# Side-chain requirements of a minibinder against a Rhodocyclales ribonuclease P protein

The binder covers a surface of the Rhodocyclales ribonuclease P protein component that comprises a helical region with exposed hydrophobic side chains, an adjoining β-sheet and a border rich in arginine. The structures and binding outcomes described here all come from computation, and none has been measured.

Target sequence: MPRAVVDQGFRGEHRLRKTDEFSSVFAFRRTLRGKHFELLFRPNAKASARLGVIIAKKFARSAVKRNLIRRIVRESFRLSRGGLPERDIVVRLAIRPNAPDRRALRSEIDELFARLSQ

Starting binder sequence: QLHVDFDKFSPEQKALALKELDKTMAEYEKALKDTDLDFVGSPGLAEEFLFMQYMERFLKKAQKIAQ

Here is the predicted structure of the unmutated complex.
């Protein structure tokens, strides 16, 4: 599906129509916002919540820091998973965190997952 | 809702929309290079959501071209 949108060999009208096929999918996506993280989520047809993580390098330049943030998010998700709704959930780092911020980031993501569980 | 009926665009509107689409796709490709995506538990989910964010941006711009 992304291929047809970017493929320069397709006629322009076809490329444009392919982009509109995504409009109904976007209508069901929801967002929760924290201080540094956004949760993007949508219904899924699976038996459980699924997790993805997006960290733009401009918000955490060090690979060590990005790995730390991913571990914080994954551990919070693992511990919260039994109470989370059956959704696709993507955690995006949306604001550069100040150091030292490990405990603050963990508390933030725990709260965001708890809001989904309500 | 972000529905756009491109078949009703004039040739000028289609040209503007295609230019904007090409710009959006270039921005998406750059973002993929500049972003760490974690695929644990669901390969491709984070990438799919990133792509959807860029398509949402494009469709909002296409709605303005239609006006």
């Amino acid at each position: 599906m992304p291929r047809a949108v970017v493929d320069q060999g397709f006629r322009g009208e076809h490329r444009l129509r392919k982009t509109d096929e995504f409009s109904s999918v976007f209508a069901f996506r929801r967002t929760l916002r924290g201080k540094h993280f956004e949760l993007l989520f949508r219904p899924n047809a699976k038996a459980s919540a699924r997790l993805g993580v997006i960290i733009a390098k401009k918000f955490a330049r060090s690979a060590v820091k990005r790995n730390l943030i991913r571990r914080i998010v994954r551990e919070s998700f693992r511990l919260s998973r039994g109470g989370l709704p059956e959704r696709d959930i993507v955690v995006r780092l949306a604001i550069r965190p100040n150091a030292p911020d490990r405990r603050a980031l963990r508390s933030e993501i725990d709260e965001l997952f708890a809001r989904l569980s309500q | 809702q972000l529905h756009v009926d491109f078949d009703k665009f004039s040739p000028e509107q289609k040209a503007l929309a295609l230019k904007e689409l090409d710009k959006t796709m270039a921005e998406y490709e750059k973002a993929l290079k500049d972003t760490d995506l974690d695929f644990v538990g669901s390969p491709g989910l984070a990438e799919e959501f990133l792509f959807m964010q860029y398509m949402e941006r494009f469709l909002k711009k296409a709605q303005k071209i239609a006006q």

The 67-residue binder pairs its single strand with the target's sheet at Val53 and Ile55. Its opening loop and first helix lie around target Leu16, while its second helix spans the sheet and the helical region. Each variant is made from the best design so far.

## 1. Thr35Ile

Binder Thr35, in the strand, rests against target Ala56. The modeled complex suggests that Thr35Ile leaves binding about the same, and it is not kept. Isoleucine also reaches target Ile54, but binder Asp38 loses its contacts with target Val53 and Arg74, which may cancel any gain.

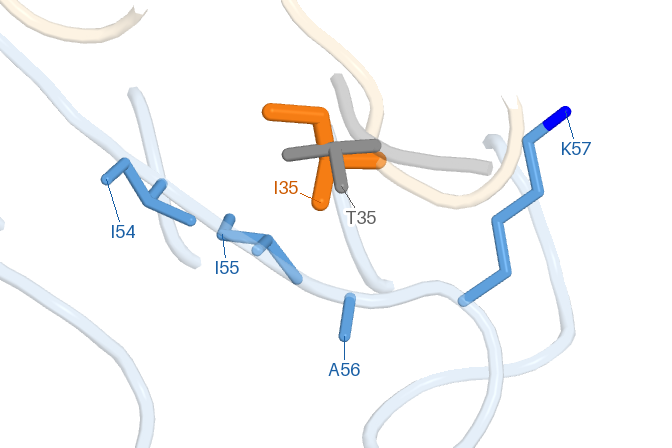
Thr35Ile, with the old side chain in gray, the new one in orange and target residues, including Ile54 and Ala56, in blue. Throughout, dashed lines are the polar contacts of just the one model drawn; the text goes by what most predictions agree on, which may be fewer bonds.

## 2. Met55Leu, Phe58Leu and Leu59Ala

These second-helix positions together cover target Leu16, Thr19, Ser23 and Phe26. The variant is predicted to bind less strongly than the best design so far and is set aside. No reliable pose emerges, but the altered side chains probably cover this patch less fully.

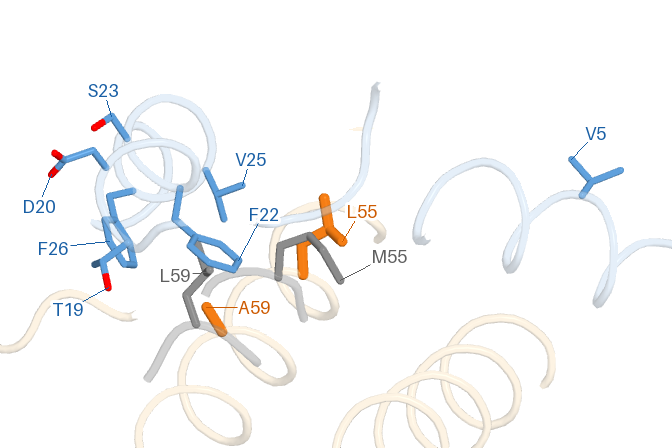
Met55Leu and Leu59Ala near target Thr19, Ser23 and Phe26.

## 3. Phe6Glu

Binder Phe6, in the opening loop, lies against target Leu16 and Asp20. Predicted affinity is compromised by Phe6Glu, so phenylalanine stays. The pose is uncertain, although a carboxylate would plausibly suit neither the leucine nor the like-charged aspartate.

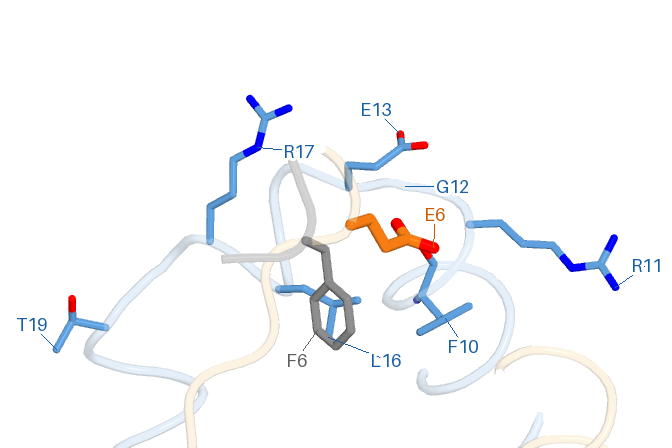
Phe6Glu near target Phe10, Leu16 and Arg17.

## 4. Lys14Arg, Glu48Asp and Phe49Asn

Binder Lys14, in the first helix, forms a salt bridge with target Glu13. In the second helix, Glu48 pairs with target Arg42, and Phe49 sits among target Arg29, Leu40, Arg42, Asp88 and Val90. Modeling suggests that these changes greatly loosen binding, and they are dropped. No dependable pose results. Loss of the ring is a likely cause, though this variant does not isolate it.

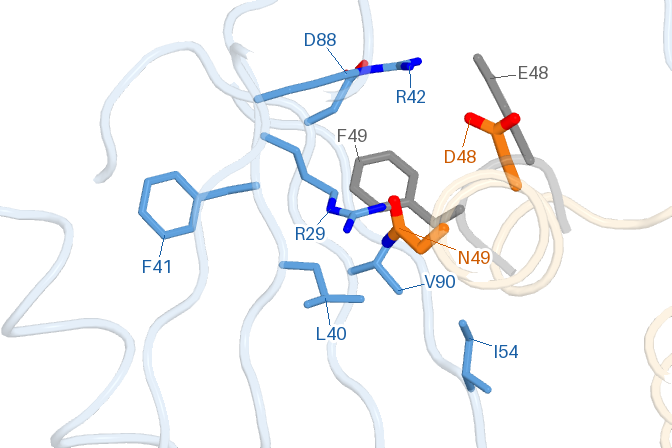
Phe49Asn and Glu48Asp, laid onto the earlier design's pose, near target Leu40, Arg42 and Val90.

## 5. Asp38His and Met52Val

In the binder's strand, Asp38 touches target Val53 and Arg70 and pairs with Arg74, while second-helix Met52 covers target Val25 and Phe26. The variant is expected to bind about as strongly as the best design so far and is not adopted. Histidine keeps the backbone bond to Val53 and trades the salt bridge for a hydrogen bond to Arg70. Valine retains both of methionine's partners, so each replacement appears adequate.

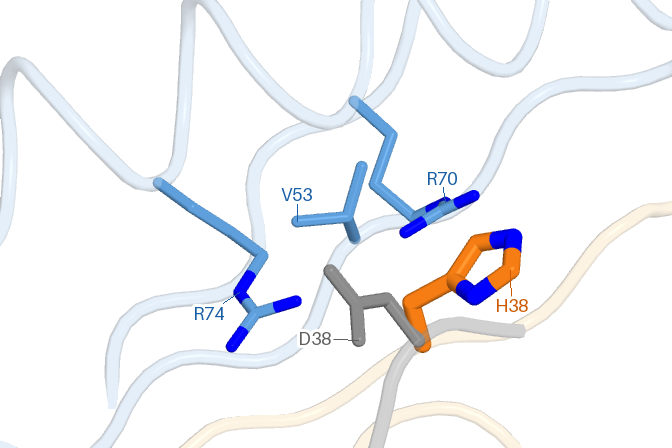
Asp38His with target Val53, Arg70 and Arg74.

## 6. Leu45Arg, Met52Ser and Leu59Val

Along the binder's second helix, Leu45 nestles among target Arg50, Leu51, Asp88 and Val90, and Met52 and Leu59 both touch target Phe26. Computed affinity is reduced, and the changes are discarded. The binder cannot be placed with confidence, but the loss of nonpolar packing at several sites could account for the result.

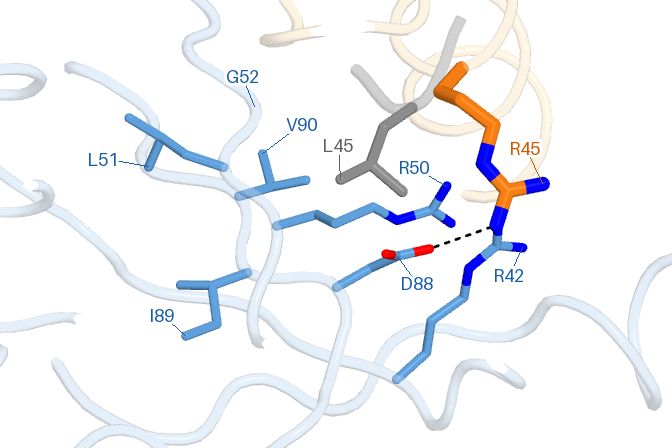
Leu45Arg near target Arg50, Leu51, Asp88 and Val90.

## 7. Leu21Ile, Asp34Tyr and Leu59Ala

In the binder's first helix, Leu21 contacts target Arg15 and Thr19, and Asp34 makes a backbone bond with target Lys57. Binder Leu59 covers target Ser23 and Phe26. The model suggests that the variant loosens binding, and it is not kept. Its pose is unresolved. Leu59Ala recurs from variant 2, which casts suspicion on alanine without establishing its role.

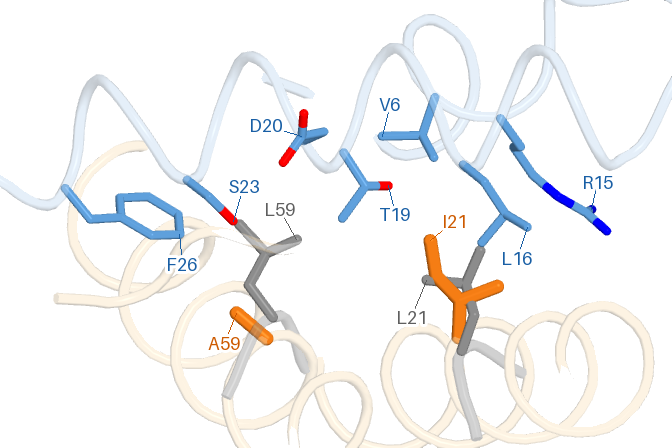
Leu21Ile and Leu59Ala near target Arg15, Thr19 and Phe26.

## 8. Phe49Gln

Binder Phe49 lies across target Leu40 and Val90 and their charged neighbors. With glutamine there, the design is predicted to bind far less strongly, so phenylalanine stays. Although no trustworthy pose is available, this single change implies that a flexible amide cannot replace the ring's broad nonpolar face.

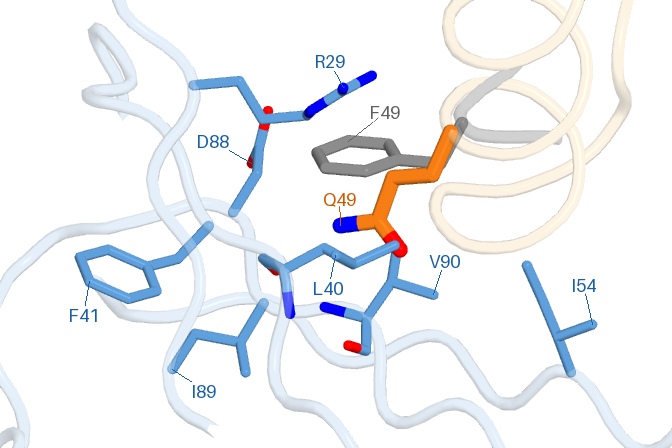
Phe49Gln, laid onto the earlier design's pose, near target Arg29, Leu40 and Val90.

## 9. Phe6His, Leu37Lys and Leu45Ser

Binder Phe6 touches target Leu16, strand residue Leu37 touches target Ile54, and Leu45 meets target Leu51 and Val90. Predicted affinity is compromised, and the variant is dropped. Its contacts are uncertain. Each change makes a hydrophobic position more polar, so any of them could contribute.

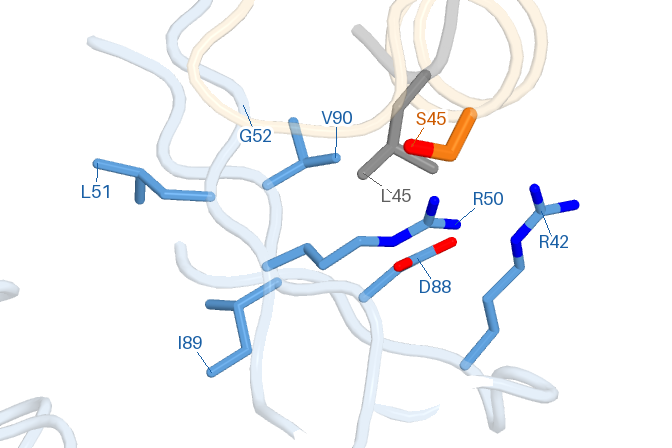
Leu45Ser near target Arg50, Leu51 and Val90.

## 10. Phe58Lys

Binder Phe58 presses against target Leu16 and Thr19. Modeling suggests that Phe58Lys loosens binding sharply, and it is not retained. No clear pose emerges, but lysine presumably sacrifices the ring's packing and brings positive charge to an already basic protein.

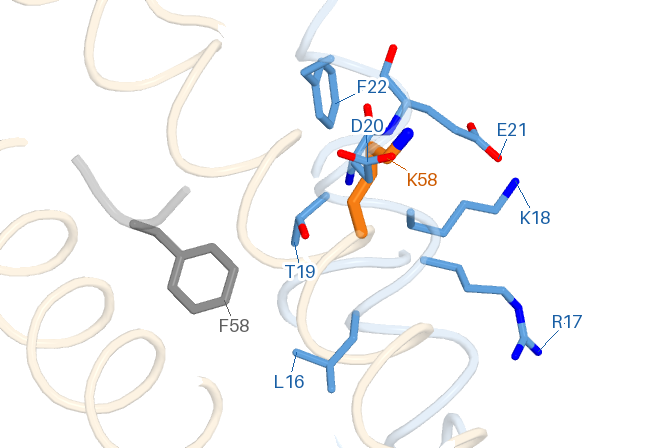
Phe58Lys, laid onto the earlier design's pose, near target Leu16, Arg17 and Thr19.

## 11. Leu37Asn

Binder Leu37 leans on target Ile54. The asparagine variant is predicted to bind about as strongly as the best design so far and is not carried forward. Asn37 only grazes target Arg70, while binder Ala46 takes up contact with Ile54, perhaps compensating for the leucine.

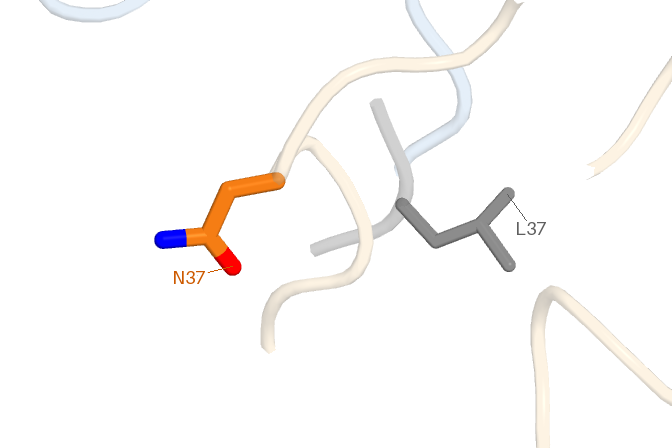
Leu37Asn, with the old binder laid onto the new pose and no target residue close enough to draw.

## 12. Leu45Val, Ala46Val and Phe49Ala

Binder Leu45 and Phe49 share target Asp88 and Val90, and Ala46 sits against target Gly52. Computed affinity is lower, so the starting design remains the best so far. The pose is unreliable. Shortening the two large side chains may leave gaps, and valine may crowd the glycine.

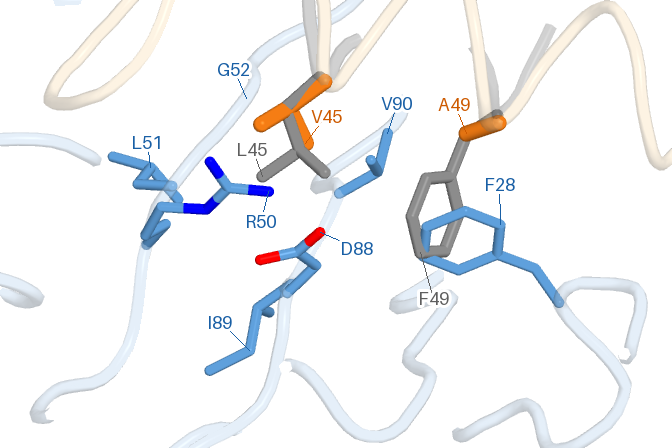
Leu45Val and Phe49Ala near target Leu51, Gly52 and Val90.

## 13. His3Lys, Leu18Glu and Leu59Met

Binder His3, in the opening loop, hydrogen-bonds to target Asp20. First-helix Leu18 touches target Gly12 and Leu16, and Leu59 covers target Ser23 and Phe26. The modeled complex suggests essentially unchanged binding, and the combination is not kept. Glu18 gains a salt bridge to target Arg15, and Met59 meets target Thr19, Asp20 and Phe26. However, Lys3 scarcely reaches Asp20 and binder Lys14 loses its bridge to target Glu13, so gains and losses may balance.

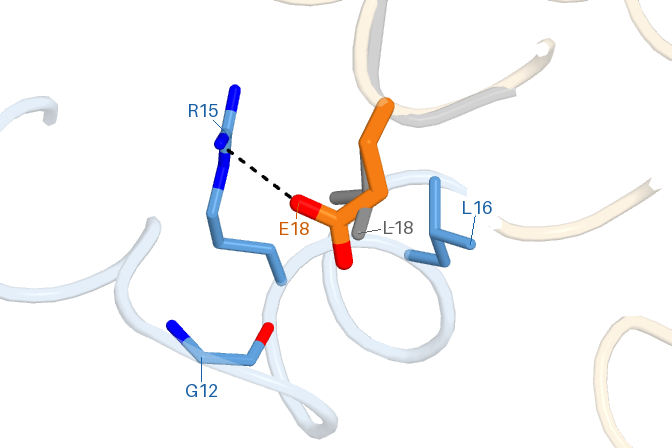
Leu18Glu with target Gly12, Arg15 and Leu16.

## 14. Met25Ile, Ser42Asn and Met55Asp

Binder Met25, in the first helix, has no stable target contact. Loop residue Ser42 hydrogen-bonds to target Arg50, and Met55 lies on target Thr19 and Phe26. The variant is expected to bind less strongly and is discarded. Its pose is undetermined, but placing aspartate against an aromatic surface is a plausible cost.

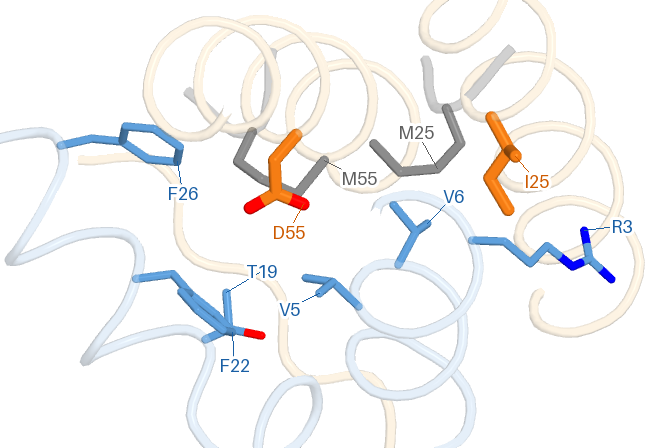
Met55Asp and Met25Ile near target Val6, Phe22 and Phe26.

## 15. Leu18Glu

Binder Leu18, beside target Gly12 and Leu16, now changes alone. Predicted affinity is improved, and this becomes the best design so far. Glu18 still touches Leu16 and pairs with target Arg15, apparently outweighing the lost bridge between binder Lys14 and target Glu13. The accompanying changes in variant 13 may have masked this benefit.

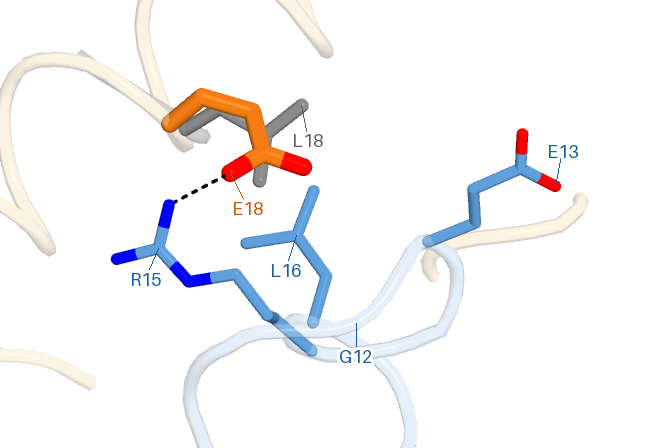
Leu18Glu with target Gly12, Glu13, Arg15 and Leu16.

## 16. Phe39Asp and Glu47Arg

Binder Phe39, in the strand, only brushes target Leu51 and Arg74, and second-helix Glu47 hardly reaches target Arg3. The modeled complex suggests that the pair tightens binding, and both changes are carried forward. Asp39 grazes target Leu51 and Gly52, Arg47 has no lasting partner, and binder Ser42 loses its hydrogen bond to target Arg50. These contacts do not explain the gain.

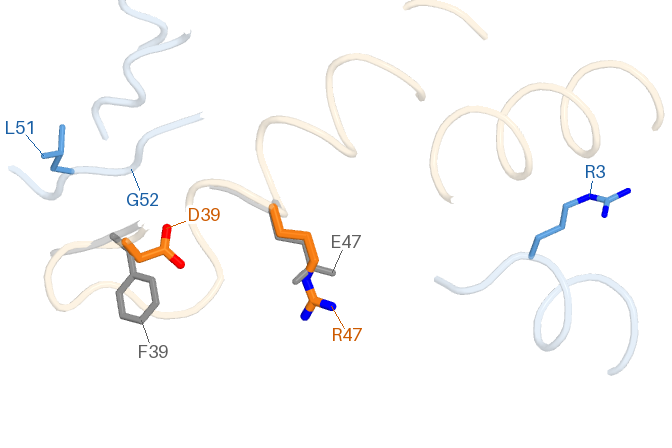
Phe39Asp and Glu47Arg with target Arg3, Leu51 and Gly52.

## 17. Tyr28Phe, Gln53Gly and Leu59Met

Binder Tyr28, in the first helix, lacks a steady partner. Second-helix Gln53 skims target Arg29, Leu40, Ile54 and Arg92, and Leu59 now covers target Thr19, Ser23 and Phe26. The variant is predicted to bind more strongly and becomes the best design so far. Phe28 rests on target Asp7, Gly53 is barely in contact, and Met59 meets target Thr19, Asp20 and Ser23. New salt bridges join binder Glu29 to target Arg11 and binder Arg47 to target Asp7. Closer engagement of the target's N-terminal segment may be responsible, though no single change can be credited.

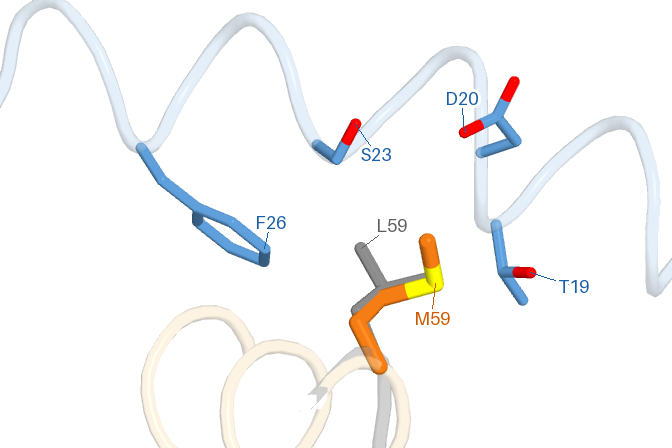
Leu59Met with target Thr19, Asp20, Ser23 and Phe26.

## 18. Leu45Gln

Binder Leu45 occupies the site formed by target Arg50, Leu51, Asp88 and Val90. Predicted affinity is severely compromised by Leu45Gln, so leucine stays. Glutamine hydrogen-bonds to the backbone of target Arg50 and Ile89 but loses Leu51, and binder Phe28, Glu29 and Asp38 also lose contacts. The new bonds seem a poor exchange for hydrophobic packing.

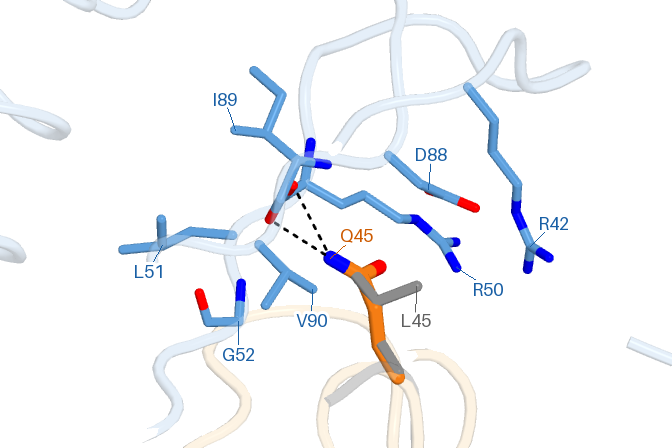
Leu45Gln with target Arg50, Leu51, Ile89 and Val90.

## The resulting design and the target's preferences

The best design overall is variant 17, which carries Leu18Glu, Tyr28Phe, Phe39Asp, Glu47Arg, Gln53Gly and Leu59Met. It is predicted to bind far better than the start, and its interface is modeled with confidence.

Final binder sequence: QLHVDFDKFSPEQKALAEKELDKTMAEFEKALKDTDLDDVGSPGLAREFLFMGYMERFMKKAQKIAQ

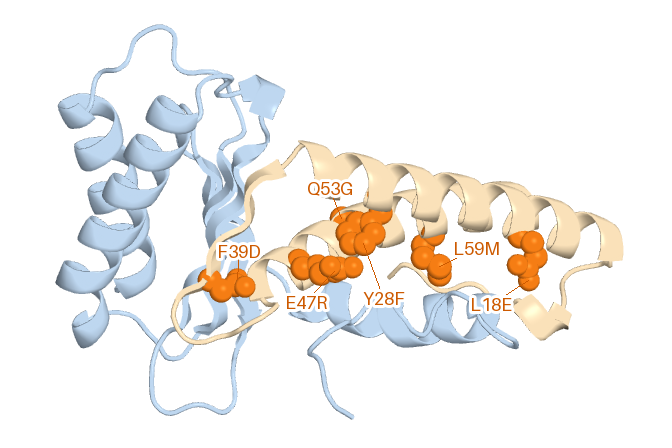
The final complex, with the target in pale blue, the binder in pale orange and side chains that differ from the start as orange spheres.

The predictions favor a binder anchored by large hydrophobic side chains: Leu45 and Phe49 on the target's sheet around Val90, and Phe58 and Phe6 around target Leu16. A single polar or charged replacement weakens predicted binding at each, most severely at the first three. Binder positions 55 and 59 also appear to prefer sizeable nonpolar residues, although that evidence comes only from combined changes.

The binder's strand pairs with the target through its backbone and tolerates the replacements tried at positions 35, 37 and 38 when those anchors are intact. Around the anchors, the models favor acidic residues facing target arginines, most clearly binder Glu18 opposite target Arg15. Binder Asp39 with Arg47, and Phe28 with Gly53 and Met59, are supported only as groups. Above all, the predictions argue against shrinking the anchors or making them polar, even when the replacement offers new hydrogen bonds.